The target is a PAS domain-containing protein from an unclassified Elusimicrobiota bacterium, possibly just one domain of it. The site combines a strand running through Glu81, Ser83 and Met85, the loop that follows, and a helix bearing Pro61, Ala62 and Glu69.

Target sequence: MIKNIQEYYRCILDNLTGGLVSVDLNGKVVYLNPMAGKILRLEADTCCTEMQYEKAFEAFPALKDVIRETIETGKCVRRAEISIMHANTPLVIGYSTMLVKNHEGTELGVTVIFQDISFVNKK

Starting minibinder, 91 residues: LEVIKETEKDKNGNKELFIIIKNPKGYKPYRMFFRKTEKGIEGSLRIEGKQDPEFRRKVLRAFEKIAKDEKVFEKVMEMSEEELKKFLENQ

Here is the predicted structure of the unmutated complex.
């Protein structure tokens, strides 16, 4: 029997094979799963929760802009990509955005889900 | 084809380059950002939605050239928007 359903939900998110980042409407990072850290190549001891997303993603201007635009406009995107080049090291991310709403329809925050799709752009 | 280019510096004095490429025919724009640091050029290219395959290839080729070659980056920093449009079209 699952005695702490909230911990079970967190375990589901922690085991996703794609990256997930969620921020509240004030821009505070609520959650970043382990795969997001791996895809973005964050240092193992990096903790982004409770940080403002602008600081947490200072090294990823395109992702920062995606989060900002989603908060400001409420418009979500599907089938989008960011190509990143850093010191001749490429990374290609496929991403989608969504609003987080409670059962009453109140907006609580925004989420970006993403996957490393670098293999798709190899030629 | 409409190209918007802006240059700036961050708080550490690093040169920054922003490019928006507005494609006709209702495609969403491409958005490029580059920053020149001590370790080289950092670049990002946002692509949203469906794009014309031939022009997408030209944009990706341009992005790669600017991100990999500091001399190309510096030339693009000095280009007018009309010169940059021609640069992109010739990829």
């Amino acid at each position: 029997m699952i005695k702490n359903i909230q911990e079970y939900y967190r375990c589901i998110l922690d085991n996703l094979t794609g990256g997930l980042v969620s921020v509240d409407l004030n821009g505070k990072v609520v959650y970043l799963n382990p795969m997001a850290g791996k895809i973005l190549r964050l240092e193992a001891d990096t903790c982004c929760t409770e940080m403002q997303y602008e600081k947490a993603f200072e090294a990823f201007p395109a992702l920062k802009d995606v989060i900002r635009e989603t908060i400001e406009t409420g418009k979500c995107v599907r089938r989008a990509e960011i190509s990143i080049m850093h010191a001749n090291t490429p990374l290609v991310i496929g991403y989608s955005t969504m609003l987080v709403k409670n059962h009453e329809g109140t907006e609580l925050g925004v989420t970006v889900i993403f996957q490393d799709i670098s293999f798709v752009n190899k030629k | 084809l409409e190209v918007i280019k802006e240059t700036e510096k961050d708080k550490n004095g690093n040169k920054e380059l922003f490019i928006i490429i507005k494609n006709p025919k209702g495609y969403k724009p491409y958005r490029m950002f580059f920053r020149k640091t001590e370790k080289g050029i950092e670049g990002s290219l946002r692509i949203e939605g469906k794009q014309d395959p031939e022009f997408r290839r030209k944009v990706l080729r341009a992005f790669e050239k600017i991100a990999k070659d500091e001399k190309v980056f510096e030339k693009v920093m000095e280009m007018s928007e009309e010169e940059l449009k021609k640069f992109l079209e010739n990829q």

The binder's fourth strand pairs with that target strand through backbone hydrogen bonds, with the binder's helix alongside. All structures and binding effects here come from computation, not experiment. Each mutant is made from the best design so far, called the template, and compared with it.

## A loop and the helix

What happens to predicted binding with G49N/F63V/E64R? It gets much weaker, and no reliable complex emerges. In the template, Gly49 grazes the target's Arg79, Phe63 rests against its Ser83 and Met85, and Glu64 has no lasting contact. Valine may be too short to replace the ring, but the mutations cannot be judged separately.

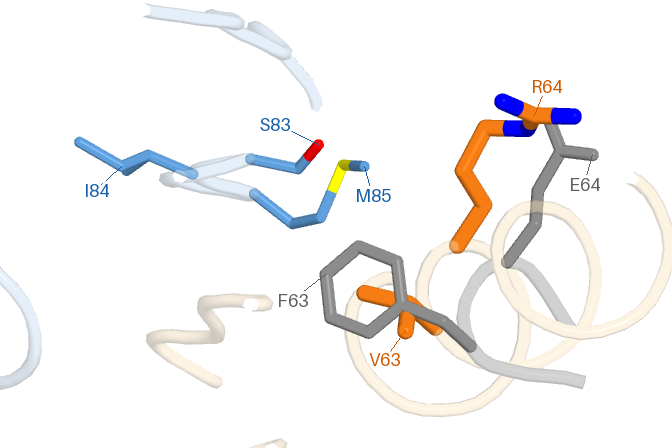
F63V and E64R near target Ser83, Ile84 and Met85, with old side chains gray, new ones orange and target residues blue. Here and below, any dashes link polar atoms that lie close in one sampled model; some don't hold up in repeat predictions, and the text doesn't count them.

## The middle of the pairing strand

Is L45N predicted to bind more tightly or more loosely than the template? Far more loosely, with no dependable pose. The binder's Leu45 bonds to the target's Ser83 through its backbone, which asparagine could also do. Asparagine favors strands less than leucine does, so it may unsettle the pairing here.

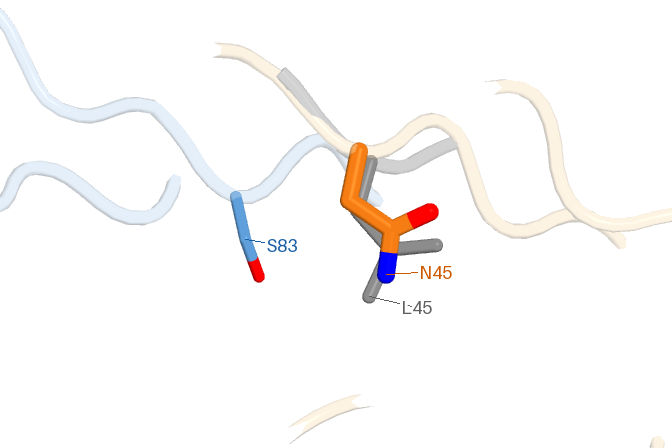
L45N beside target Ser83.

## Lysine in the helix

Is F63K worse at binding in the model? Yes, much worse, and its placement is uncertain. This mutation alone replaces the ring lying against the target's Ser83 and Met85 with a flexible, charged chain, suggesting that the spot needs nonpolar bulk.

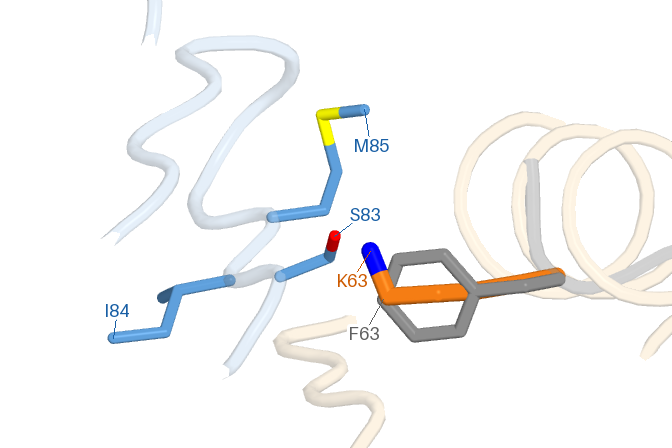
F63K laid onto the template's pose, with target Ser83, Ile84 and Met85.

## The start of the strand

What does K39Y/E42R do to predicted binding? It weakens it. Binder position 39 makes no steady contact with either side chain. Arg42 touches the target's His86, as Glu42 does, and adds a hydrogen bond to it, so the contacts do not explain the decline.

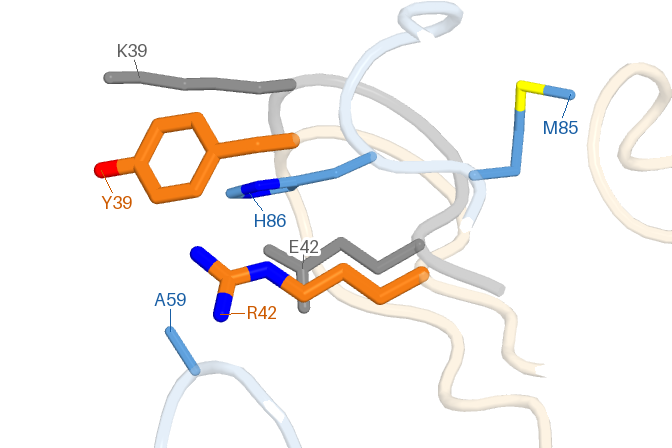
K39Y and E42R with target Ala59, Met85 and His86.

## Charges along the strand

Should we expect R46S/E48N to hold more tightly or more loosely? Much more loosely, and the model cannot settle on a pose. The binder's Arg46 lies across the target's Ala62 and Val66 and forms a salt bridge with Glu69, a reach serine lacks. The binder's Glu48 sits near that same acid, but also touches the target's Ala80 and hydrogen-bonds to Tyr95. Either loss could outweigh any relief of repulsion.

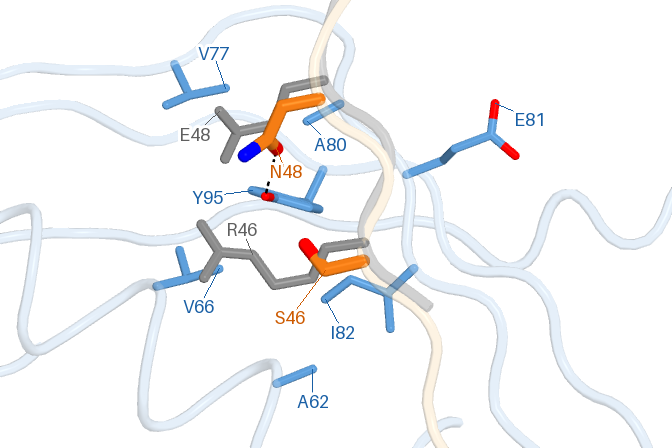
R46S and E48N with target Ala62, Val66, Ala80 and Tyr95.

## Arginine at position 44

Is S44R a poorer predicted binder than the template? Yes, it is. The binder's Ser44 lightly brushes the target's Ala62, Ile82, Ser83 and Ile84. Arginine presses against Ala62 and the binder's Arg46 gains contact with target Ile82, but its Phe33 loses target Pro61. A long side chain seems to crowd this space.

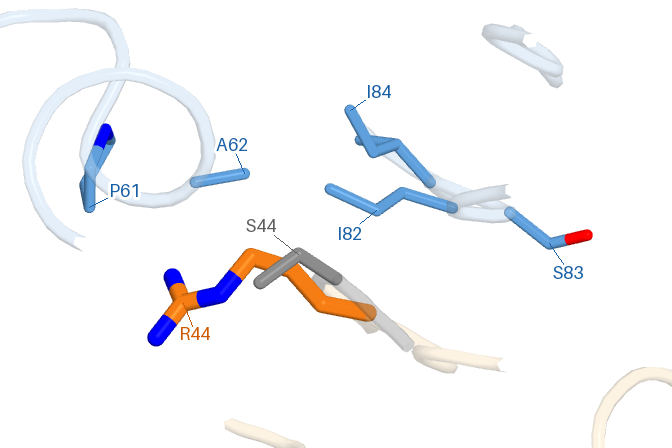
S44R among target Pro61, Ala62, Ile82, Ser83 and Ile84.

## An acid in the helix

How does computed binding respond to L60E? It is roughly unchanged. The binder's Leu60 only skims the target's Ser83, and glutamate finds no steady partner, so little appears to be lost or gained.

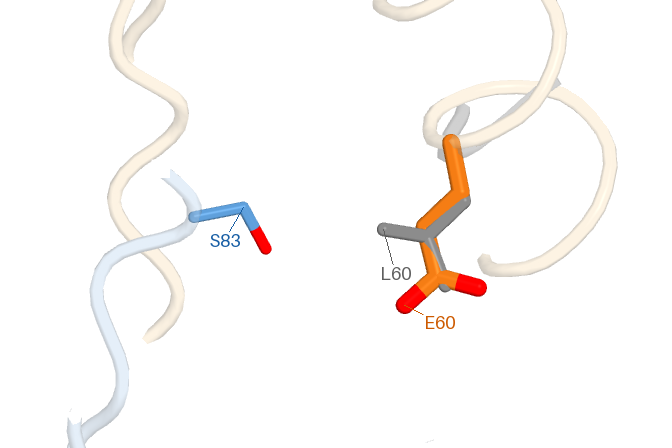
L60E near target Ser83.

## The neighboring strand

Does the model have F33M binding more tightly or more loosely? More tightly. Phe33, on the binder's third strand, touches the target's Pro61, while methionine reaches both Pro61 and Ala62. A flexible nonpolar chain probably fits this part of the helix better than a rigid ring. This mutant becomes the template.

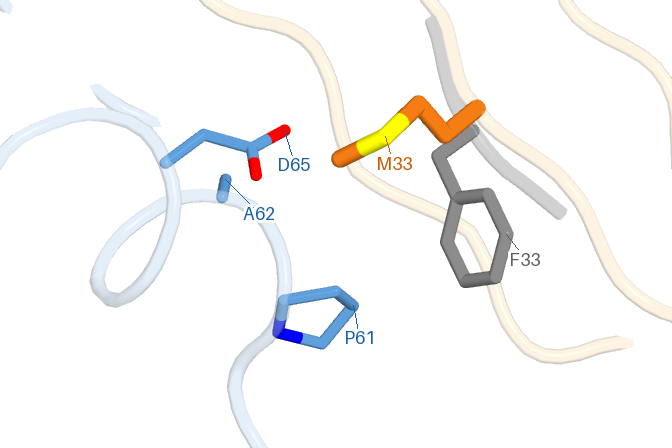
F33M facing target Pro61, Ala62 and Asp65.

## Positions 33 and 44 together

Is M33F/S44K predicted to be worse? Yes, by a wide margin, with no trustworthy pose. It gives up methionine's fit against the target's Pro61 and Ala62 and puts a long chain in place of the binder's small Ser44. The starting design docks with Phe33, so lysine is the likelier cause of the lost pose, echoing the crowding inferred for arginine.

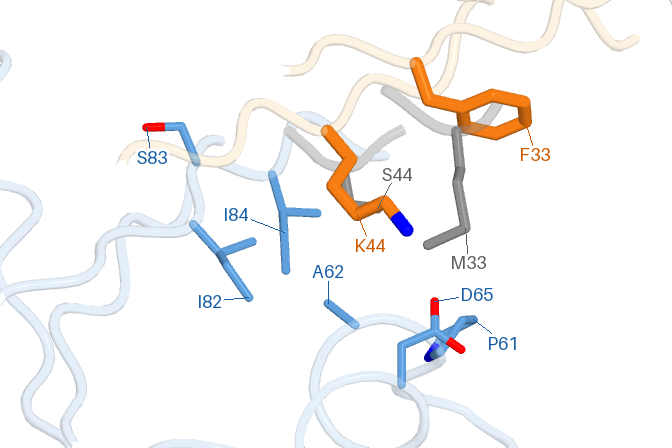
M33F and S44K with target Pro61, Ala62, Ile82 and Ile84.

## Asparagine with Met33 present

What happens to modelled binding if we make L45N on this template? It gets weaker, though the complex now holds together. Asn45 keeps the backbone bond to the target's Ser83. The binder's Glu42 gains hydrogen bonds to target His86 and the Ala87 backbone, and its Phe63 meets target Ile84. These gains leave the decline unexplained, though asparagine's cost to the strand may persist.

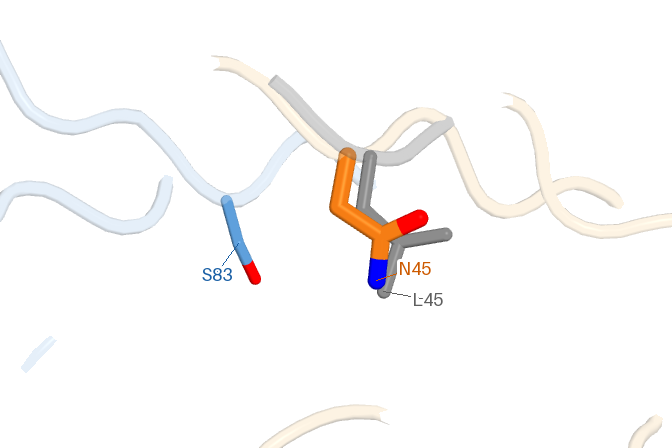
L45N next to target Ser83.

## Aromatics and a serine

Would L45F/R56S/F63Y be expected to bind more tightly or more loosely? Far more loosely, with no convincing placement. Serine cannot keep the salt bridge from the binder's Arg56 to the target's Glu81. Binder positions 45 and 63, both touching target Ser83, also grow larger and may collide. Any of these could be responsible.

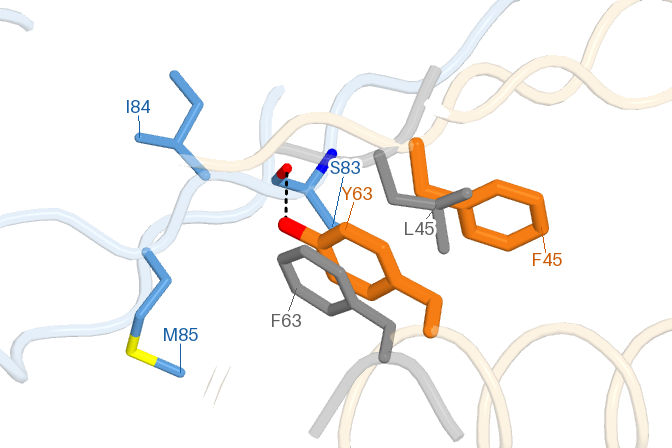
L45F and F63Y with target Ser83, Ile84 and Met85.

## Asparagine with lysine

Is L45N/R56K worse than the template in the prediction? No, it is about equivalent. Lys56 preserves the salt bridge to the target's Glu81, and Asn45 the backbone bond to Ser83. The binder's Glu42 and Phe63 gain the same contacts as with L45N alone, while its Arg46 slips off target Val66. Lysine appears to offset asparagine's cost, though the contacts do not show how.

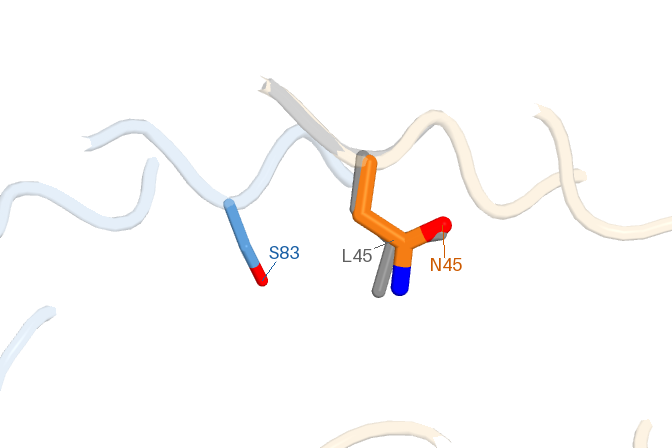
L45N, from the double mutant, beside target Ser83.

## Nonpolar substitutions

What becomes of predicted binding with G43L/I47V/A67L? It falls sharply, and the pose is unresolved. The binder's Gly43 and Ile47 make backbone bonds to the target's Met85 and Glu81 respectively, and its Ala67 nestles against Met85. Leucines may overfill the space around that methionine, although trimming Ile47 could also contribute.

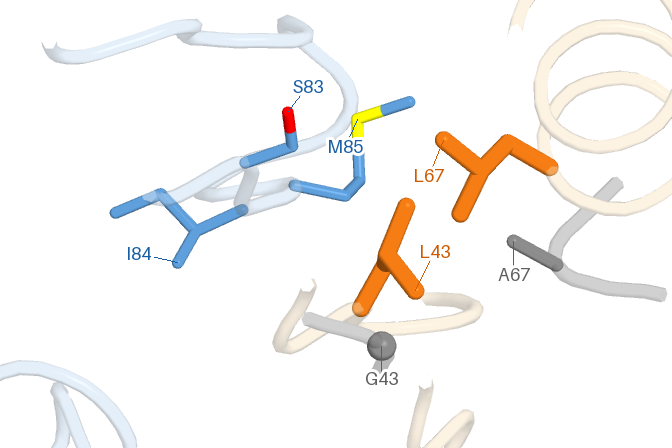
G43L and A67L with target Ser83, Ile84 and Met85.

## Strand and helix combined

Is L45N/R56K/L60E computed to bind more tightly or more loosely? More tightly. Asn45 and Lys56 keep their links to the target's Ser83 and Glu81, and the binder's Glu42 and Phe63 again gain contacts with target His86, Ala87 and Ile84. Glu60 now hydrogen-bonds to target Ser83, which Leu60 only skims.

Only L60E separates this mutant from the previous double mutant at positions 45 and 56, so a mutation that is neutral in the starting design helps here. Perhaps Asn45 gives the acid a more polar neighborhood. All three mutations enter the template.

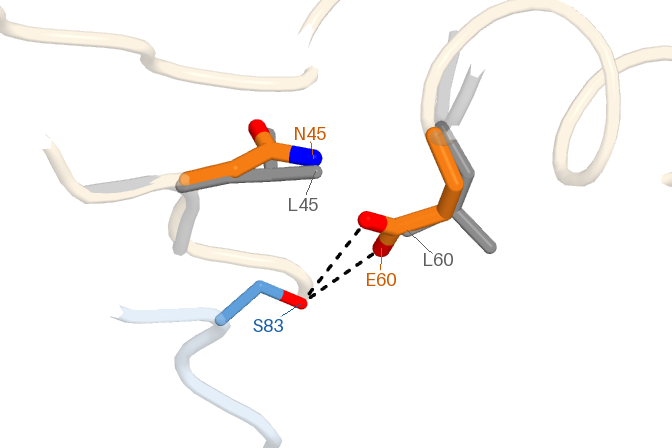
L45N and L60E around target Ser83.

## Arginine and a shorter acid

Does E8R/E42D come out as a worse binder in the model? No, a better one. Position 8, on the binder's first strand, has no steady target contact before or after. Asp42 keeps the hydrogen bonds to the target's His86 and Ala87 backbone, while no longer leaning on His86. A shorter chain may hold these bonds with less lost flexibility, but neither mutation is tested alone. Both are carried forward.

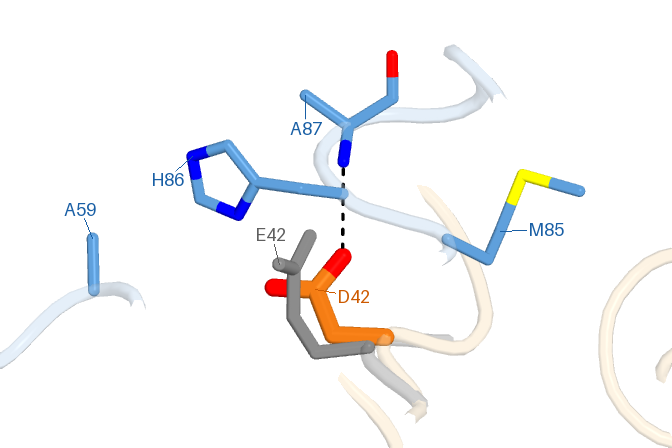
E42D with target Ala59, Met85, His86 and Ala87.

## Aspartate and tryptophan

What is the predicted effect of M33D/D42W? Binding gets much weaker. Asp33 trades nonpolar contact with the target's Pro61 and Ala62 for a negative charge near its Asp65. Trp42 leans on target His86 but loses the hydrogen bonds to it and Ala87. The binder's Lys39 also loses a backbone bond to target Asn88, though its Phe63 regains target Met85. Both mutations plausibly hurt.

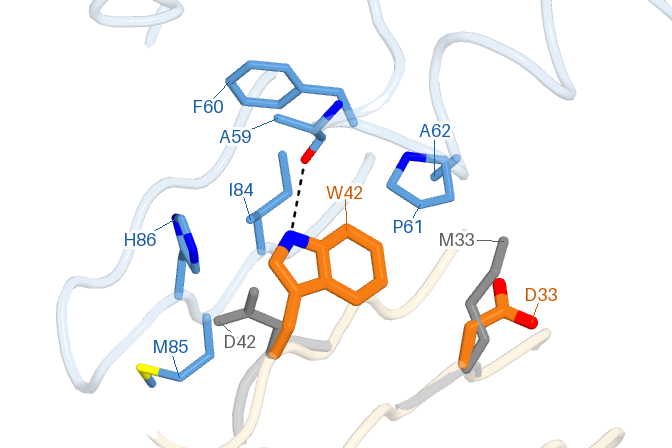
M33D and D42W with target Pro61, Ala62, Met85 and His86.

## Arginines and an alanine

Do we expect S44R/E48A/F63R to bind more tightly or more loosely? Much more loosely, without a credible complex. Alanine removes the hydrogen bond from the binder's Glu48 to the target's Tyr95, along with the charge near Glu69. The arginines replace the small Ser44 and the ring against target Ser83 and Ile84. Long positive chains at these positions have each fared poorly alone, so both are suspects.

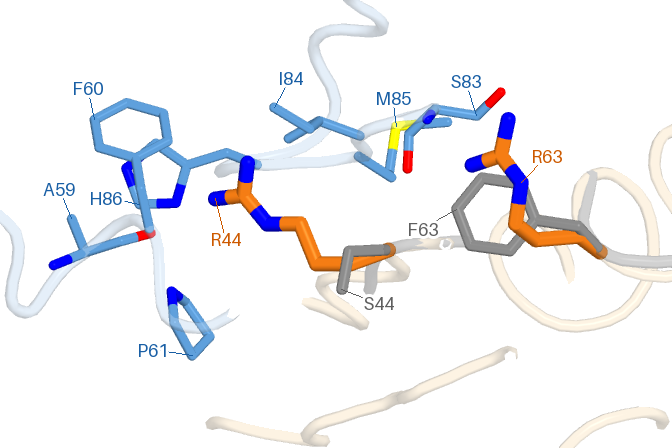
S44R and F63R laid onto the template's pose, with target Pro61, Ser83, Ile84 and Met85.

## Moving the positive charges

Is R46Y/K56F/A67R predicted to bind worse than the template? Yes, far worse, and no firm pose is found. The aromatic residues cannot form the salt bridges to the target's Glu69 and Glu81, and arginine brings bulk and charge where alanine meets its Met85. Their separate shares are unknown.

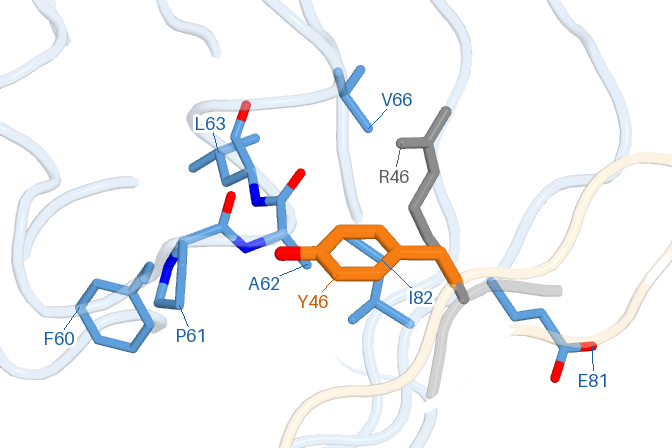
R46Y laid onto the template's pose, with target Ala62, Val66, Glu81 and Ile82.

## What the target wants

The best design carries E8R/F33M/E42D/L45N/R56K/L60E. It has a confidently modelled interface and is predicted to bind far better than the start.

Final sequence: LEVIKETRKDKNGNKELFIIIKNPKGYKPYRMMFRKTEKGIDGSNRIEGKQDPEFKRKVERAFEKIAKDEKVFEKVMEMSEEELKKFLENQ

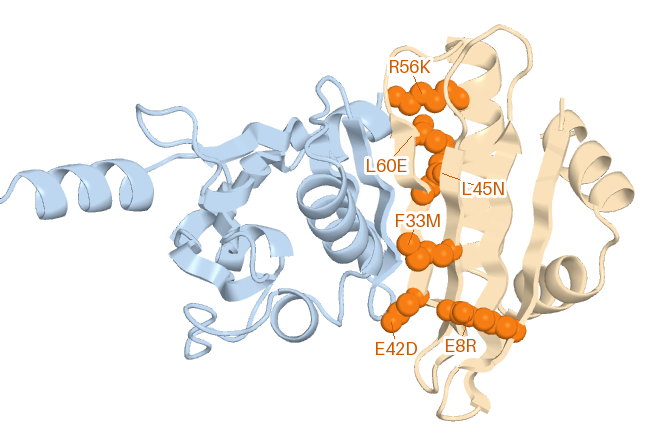
The final complex, with the target pale blue, the binder pale orange and side chains that differ from the start as orange spheres.

The predictions favor an intact strand pairing, with binder positions 43, 45 and 47 bonded to the backbones of target Met85, Ser83 and Glu81. They favor flexible, nonpolar Met33 against the target's Pro61 and Ala62, Phe63 against its Ser83 and Ile84, and a small Ser44. Keeping Gly43 and Ala67 small near target Met85 also looks prudent, though that evidence comes from combined mutations.

Among polar contacts, the favored design sets Arg46 and Lys56 opposite the target's Glu69 and Glu81, Asp42 at its His86 and Ala87, and Glu48 at its Tyr95. Asn45, Lys56 and Glu60 are favored as a set. The reason remains uncertain, since in the final model Glu60 lies near the like-charged target Glu81 and no longer shows its bond to Ser83.

The predictions argue against long positive chains at binder positions 44 and 63, and against Asn45 on its own. Less directly, they discourage an acid at 33, a bulky residue at 42 and the loss of either salt bridge.